The starting design is a 118-residue nanobody modelled against a bacterial HicB-like antitoxin domain-containing protein, where it lies across several strands and reaches a neighbouring helix.

Target sequence: MKQKVLNYTAVFQKEPDGGYTVFVPMLPGCVSYGEDLEEAKKMINEAIELYIESLSEHKEEIPTEENIFYSQININPSKLNTSYA

Starting nanobody: EVQLLESGGGEVQPGGSLRLSCAASGFTFSKYIMHWYRQAPGKQREWVSTITAGGTTFYAESVKGRFTISRDNAKNTLYLQMSSLRAEDTAVYYCARQAKRGAGPDVWGQGTLVTVKP

This is the structural model for those sequences.
């Protein structure tokens, strides 16, 4: 039983033929798939658990996101000074 | 029957290049996330690269900039173009299919040996 919760950011990418790829930036190679967002979330949760168990079993350091923040930065294309816009 | 068959391994000098292929059969290749893994002698299998059905690619930090994963859905084939090879890249390279249900890969190839001479 853990004394504090590990938190990881998952990134969901909609696939052209339906469903979602989901990956965890802090855990390289931690990738799963689900037919909808709910299933993809369930699958990546299981994948993270297995990933962390493997790191622990092999005595590797478990990455954390304690000093990492994610935010969206909005860019107004009409303010861009480009000949491509 | 679902099968993955790797080829293209061999011996190469440091700084050299190789292209690995993985022929897929028995499933709709274009709908699956595919991976490359590798296993050096006496070490655990490690993730190398991933390509999604939509073509988005991911790489282990140790190979970023040197390896390129790609796929040809018309030929049911996964590729790994390796360049600037180093001694630490010596391993058996495995093609793997990501499970649609489950946390990780569900089908593995037999592997192809890549040896980078010291």
């Amino acid at each position: 039983m853990k004394q504090k919760v590990l938190n990881y950011t998952a990134v969901f990418q909609k696939e052209p033929d339906g469903g979602y790829t989901v990956f965890v930036p802090m855990l390289p190679g931690c990738v799963s798939y689900g037919e909808d967002l709910e299933e993809a979330k369930k699958m990546i949760n299981e994948a993270i658990e297995l990933y962390i168990e493997s790191l622990s079993e092999h005595k590797e350091e478990i990455p954390t996101e304690e000093n990492i923040f994610y935010s969206q930065i909005n860019i107004n294309p009409s303010k861009l000074n480009t000949s491509y816009a | 029957e679902v099968q993955l068959l790797e080829s293209g391994g061999g011996e190469v000098q440091p700084g050299g290049s190789l292209r690995l292929s993985c022929a897929a059969s028995g499933f709709t290749f274009s709908k699956y996330i595919m991976h490359w893994y590798r296993q050096a002698p006496g070490k655990q299998r490690e993730w190398v690269s991933t390509i999604t059905a939509g073509g988005t690619t991911f790489y282990a930090e140790s190979v970023k900039g040197r390896f390129t994963i790609s796929r040809d859905n018309a030929k049911n084939t996964l590729y790994l173009q390796m360049s600037s090879l180093r001694a630490e890249d010596t391993a058996v390279y495995y093609c793997a299919r990501q499970a649609k249900r489950g946390a990780g890969p569900d089908v593995w190839g037999q592997g192809t040996l890549v040896t980078v001479k010291p």

Numbering is sequential along each chain. On the strands, binder Ile33 rests against target Thr21 and Val31. In the binder's CDR2 loop, Thr52 meets target Thr21 and Phe58 meets target Phe23, while Thr56 and the Gly54 backbone hydrogen-bond to target Gln13 and Glu15, respectively. CDR3 sets Lys100 against target Tyr33 and Ala103 against the helix.

Every structure and effect on binding described here is a computed estimate, presumably reasonable but never measured. Each variant is made from the parent sequence, the best design up to that point.

## Variant 1: positions 53, 58 and 103

Together, p.Ala53Thr, p.Phe58Val and p.Ala103Leu rank worse than the start. Originally, binder Ala53 grazes target Glu15, Phe58 lies against target Phe23, and Ala103 fits against target Glu46, Ala47 and Leu50. The variant cannot be placed reliably, so the cause is unclear.

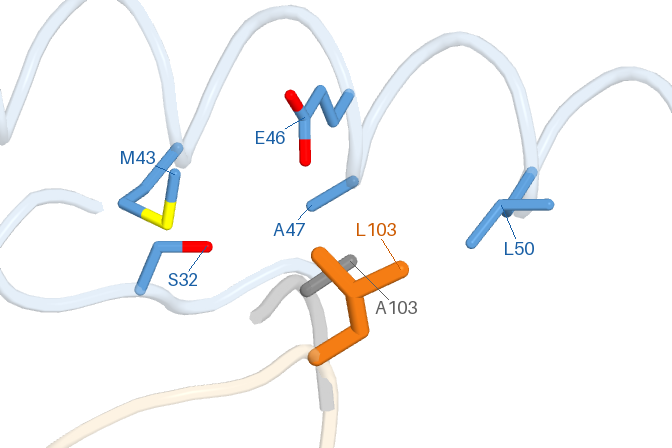
Close-up of p.Ala103Leu, with the old side chain gray, the new one orange, and target residues including Glu46, Ala47 and Leu50 blue. Only one of the repeated predictions is pictured each time, with dashes for its possible hydrogen bonds; the description keeps to bonds found in a majority of the models.

## Variant 2: positions 54 and 58

The pair p.Gly54Asn and p.Phe58Asp is expected to hurt. No dependable arrangement emerges. A charged aspartate is probably a poor partner for target Phe23, and losing glycine may strain the backbone that bonds to target Glu15.

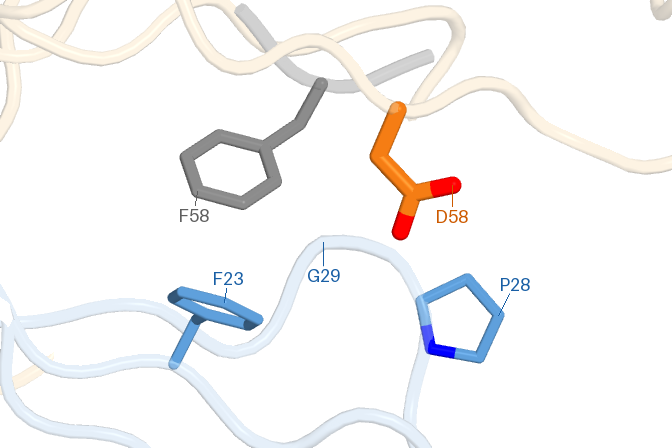
Binder p.Phe58Asp with target Phe23, Pro28 and Gly29.

## Variant 3: positions 100 and 101

With p.Lys100Arg and p.Arg101His, the design outperforms the parent sequence in silico. Binder Arg100 keeps lysine's contact with target Tyr33, adds a hydrogen bond to it, and forms a salt bridge with target Glu35. Arginine's broad, charged tip suits such double duty. Binder His101 hydrogen-bonds to target Glu39, whereas Arg101 only brushed target Met43. Either mutation could account for the gain, and both carry forward.

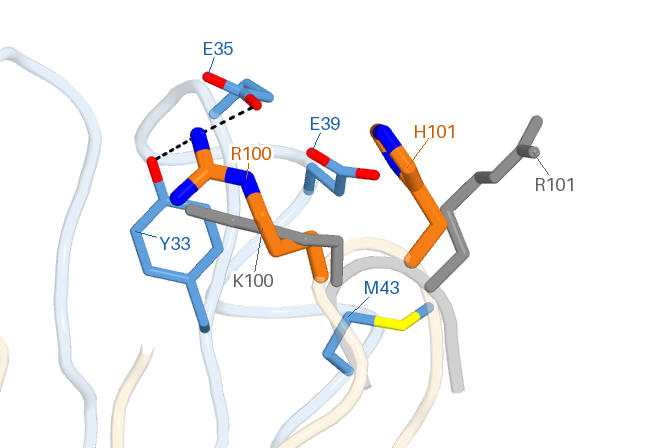
Binder p.Lys100Arg and p.Arg101His with target Tyr33, Glu35, Glu39 and Met43.

## Variant 4: positions 56, 101 and 103

The calculation strongly disfavors p.Thr56Leu, p.His101Gly and p.Ala103Ser in combination. Leucine cannot supply threonine's hydrogen bond to target Gln13, glycine cannot supply histidine's to target Glu39, and serine brings a polar group toward target Ala47. Without a trustworthy model of the complex, these remain possible explanations.

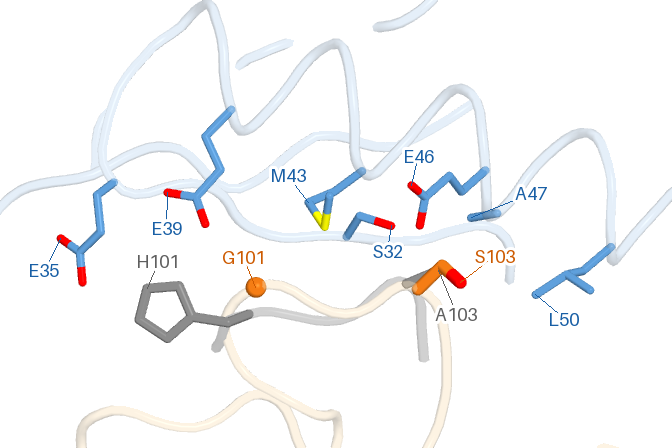
Binder p.Ala103Ser and p.His101Gly with target residues including Ser32, Glu39, Glu46 and Ala47.

## Variant 5: positions 52, 99 and 101

Combining p.Thr52Ile, p.Ala99Met and p.His101Glu ranks far worse, and the nanobody's placement becomes uncertain. Glutamate may repel target Glu39, histidine's former partner. The other mutations add bulk where binder Thr52 meets target Thr21 and binder Ala99 skims target Tyr33.

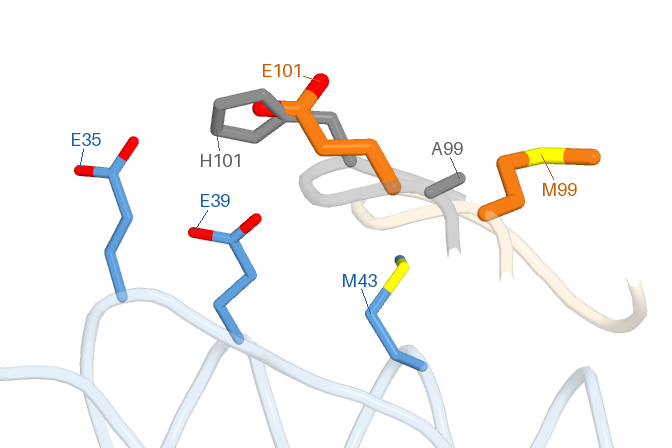
Binder p.His101Glu and p.Ala99Met with target Glu35, Glu39 and Met43.

## Variant 6: positions 52 and 53

A variant carrying p.Thr52Ser and p.Ala53Val is inferior by the score. Binder Ser52 still touches target Thr21 and gains a hydrogen bond to target Glu15, which Val53, like alanine, hardly reaches. Elsewhere, binder Ile33 gains contact with target Ser32, and binder Gln98 bonds to the target's Val31 backbone. These added contacts do not explain the decline.

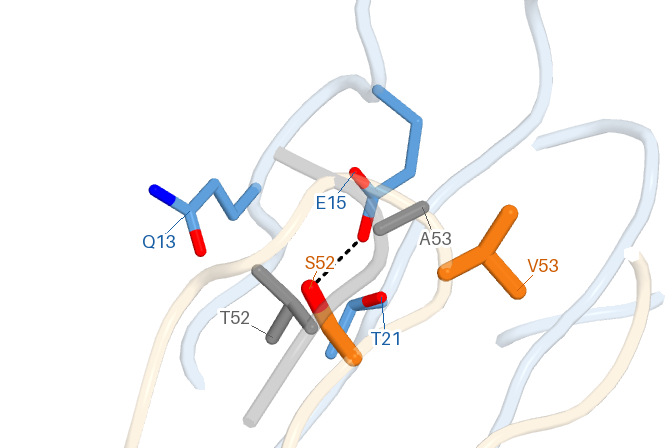
Binder p.Thr52Ser and p.Ala53Val with target Gln13, Glu15 and Thr21.

## Variant 7: position 33

On its own, p.Ile33His is expected to hurt greatly. In the parent sequence, binder Ile33 nestles among target Thr21, Val31 and Tyr33, but with histidine no convincing fit appears. A flat, polar ring probably matches this largely nonpolar patch poorly.

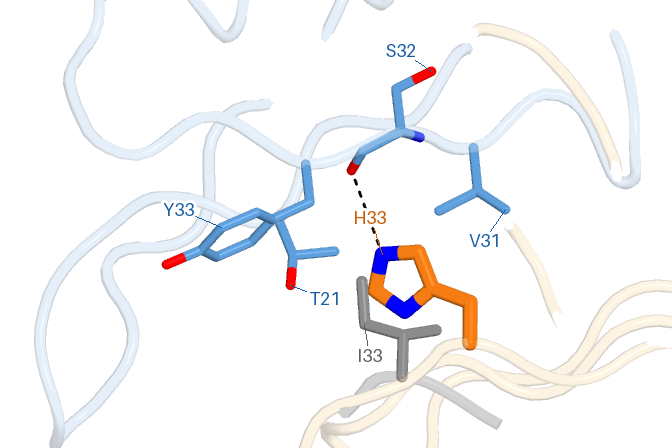
Binder p.Ile33His with target Thr21, Val31, Ser32 and Tyr33.

## Variant 8: position 103

The mutation p.Ala103Pro is favored by the calculation and joins the parent sequence. Proline preserves alanine's backbone hydrogen bond to target Ser32 and its contacts with target Glu46 and Ala47, and also reaches target Leu50. Its ring may fill the space beside the helix while stiffening the loop. Meanwhile, binder Thr56 loses its packing against target Gln13 but keeps the hydrogen bond.

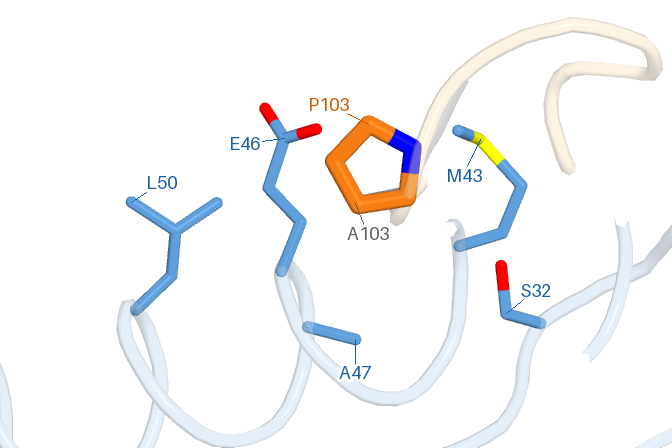
Binder p.Ala103Pro with target Ser32, Met43, Glu46, Ala47 and Leu50.

## Variant 9: position 52

Taken alone, p.Thr52Ile underperforms badly in silico. Isoleucine retains the contact with target Thr21 and adds one with target Gln13. However, binder Ile33 loses target Tyr33, and binder Thr50 loses target Val31, suggesting that the larger side chain nudges its neighbours off the strands.

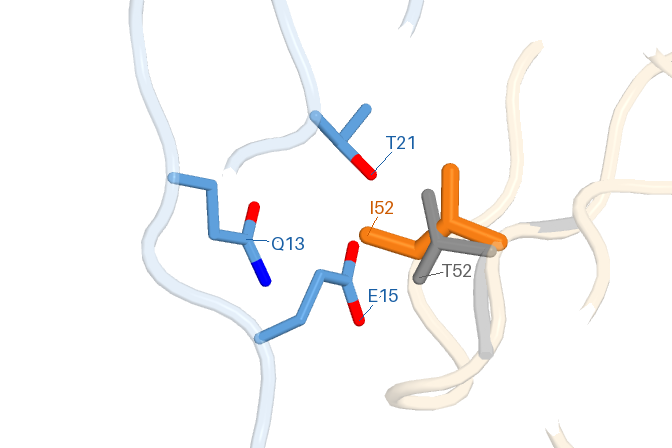
Binder p.Thr52Ile with target Gln13, Glu15 and Thr21.

## Variant 10: positions 52 and 53

Pairing p.Thr52Asn with p.Ala53His ranks worse. Where threonine simply leaned on target Thr21, asparagine hydrogen-bonds to both it and target Glu15. Histidine extends beyond alanine to lie against target Glu15 and Tyr33. The richer contacts leave the result unexplained, though burying polar groups can cost more than their new bonds repay.

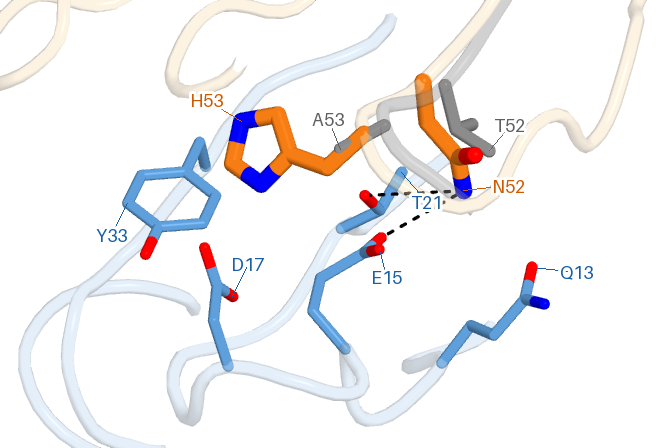
Binder p.Thr52Asn and p.Ala53His with target residues including Glu15, Thr21 and Tyr33.

## Variant 11: position 56

With p.Thr56Ser, the design ranks about level with the parent sequence, which keeps threonine. Both side chains hydrogen-bond to target Gln13, so threonine's extra methyl group appears to matter little.

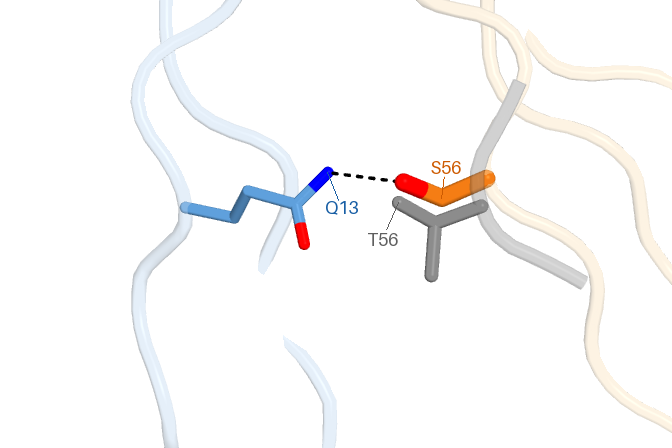
Binder p.Thr56Ser with target Gln13.

## Variant 12: position 50

By the score, p.Thr50Val is far inferior. Valine touches target Val31 just as threonine does. Binder Ile33 loses target Tyr33, while binder Gln98 gains a hydrogen bond to the target's Val31 backbone. Because valine and threonine are similar in shape, the hydroxyl may matter, although the contacts reveal no direct role for it.

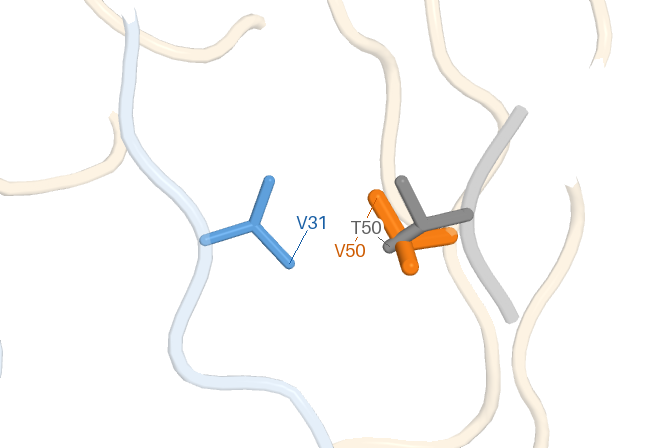
Binder p.Thr50Val with target Val31.

## Variant 13: position 52

The mutation p.Thr52His is heavily disfavored by the calculation. Compact threonine fits against target Thr21, whereas histidine yields no reliable placement. Its ring is plausibly too large for the site.

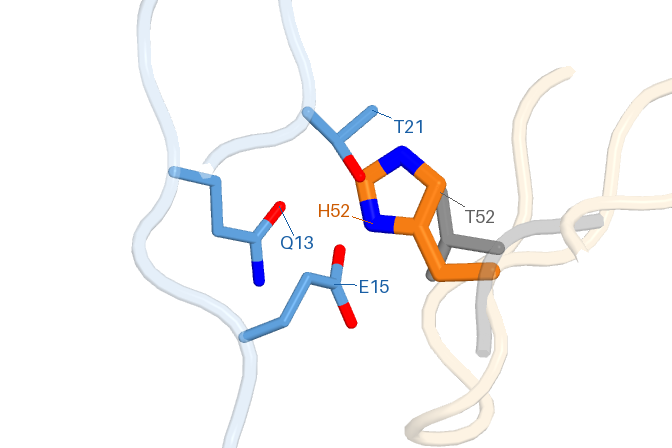
Binder p.Thr52His with target Gln13, Glu15 and Thr21.

## Variant 14: positions 58, 101 and 105

Together, p.Phe58Leu, p.His101Gly and p.Pro105Val rank better, and all three carry forward. Leucine maintains the nonpolar contact with target Phe23. Glycine gives up the hydrogen bond to target Glu39 and only grazes it and Met43, while neither residue at binder position 105 steadily touches the target.

Elsewhere, binder His35 replaces Thr50 against target Val31, binder Gln98 bonds to that valine's backbone, and binder Pro103 trades target Leu50 for Met43. CDR3 may be settling differently, but no single mutation can take the credit.

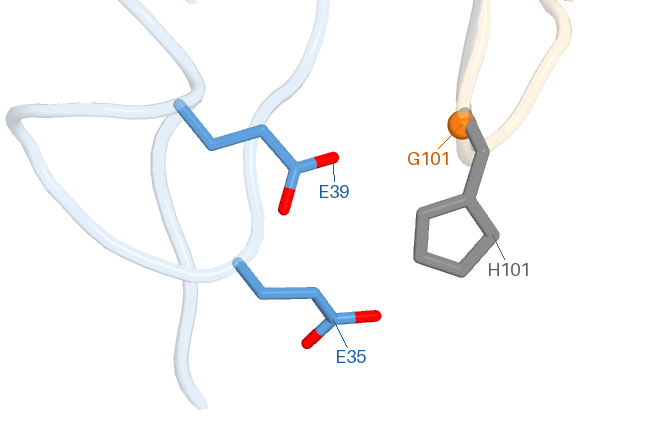
Binder p.His101Gly with target Glu35 and Glu39.

## Variant 15: position 58

Against the new parent sequence, p.Leu58Val underperforms sharply in silico. Leucine reaches target Phe23, while valine makes no lasting target contact. Both are hydrophobic, so valine is probably just too short.

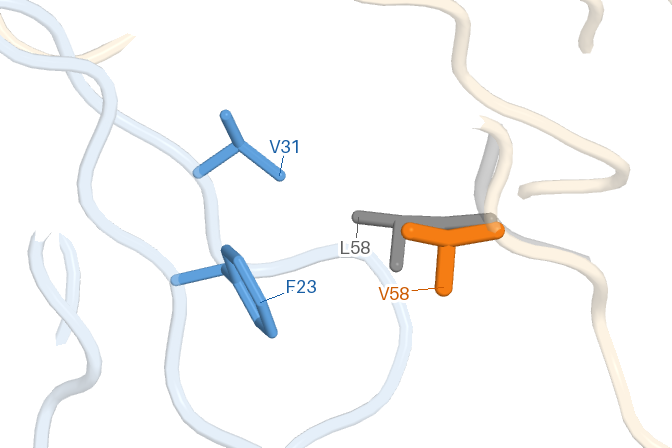
Binder p.Leu58Val with target Phe23 and Val31.

## Variant 16: positions 35 and 53

The combination of p.His35Met and p.Ala53Arg is expected to hurt substantially. Unlike alanine, arginine engages the target widely, lying against Glu15 and Tyr33, forming a salt bridge with Asp17, and hydrogen-bonding to Tyr33 and the Gly18 backbone. However, methionine loses histidine's contact with target Val31, binder Arg100 loses its hydrogen bond to target Tyr33, and binder Pro103 shifts from target Met43 back to Leu50. The losses may outweigh the gains, though the two mutations cannot be judged separately.

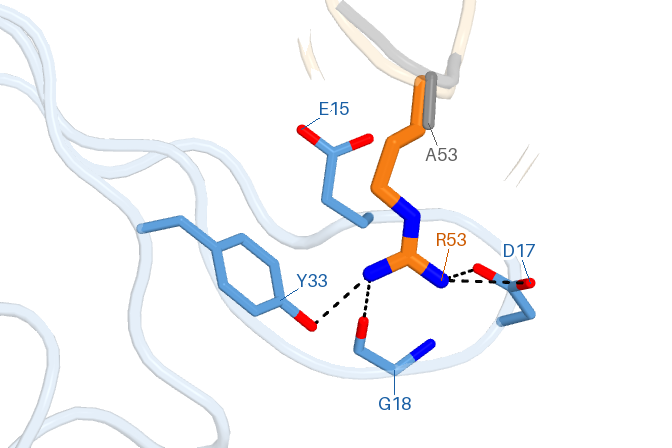
Binder p.Ala53Arg with target Glu15, Asp17, Gly18 and Tyr33.

## The final design

Variant 14 is the overall best, carrying p.Phe58Leu, p.Lys100Arg, p.Arg101Gly, p.Ala103Pro and p.Pro105Val relative to the start. It ranks far better than the starting design, and its interface is predicted with moderate confidence.

Final nanobody: EVQLLESGGGEVQPGGSLRLSCAASGFTFSKYIMHWYRQAPGKQREWVSTITAGGTTLYAESVKGRFTISRDNAKNTLYLQMSSLRAEDTAVYYCARQARGGPGVDVWGQGTLVTVKP

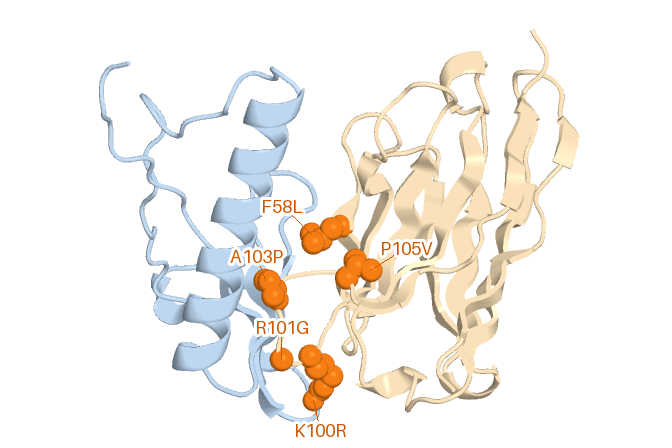
The whole final complex, with the target pale blue, the binder pale orange, and side chains that differ from the start as orange spheres.

## What this target wants

On the strands, the predictions favor hydrophobic side chains with enough reach: binder Ile33 against target Thr21, Val31 and Tyr33, and binder Leu58 against target Phe23. They prefer threonine at binder positions 50 and 52, and accept threonine or serine at 56 to bond with target Gln13. In CDR3, they favor Arg100 beside target Tyr33 and Glu35, though it was never tried alone, and Pro103 against the helix.

The modelled interface also uses binder His35 and Gln98 at target Val31, and binder Gly54 at target Glu15. In the binder framework, Trp47 covers target Pro28 and Gly29, and Gln44 bonds to target His58 and Glu60.

The predictions argue against histidine at binder position 33, valine at 50 or 58, and added bulk at 52. They also caution against chasing contacts around positions 52 and 53, since every variant that gains some there ranks below its parent sequence.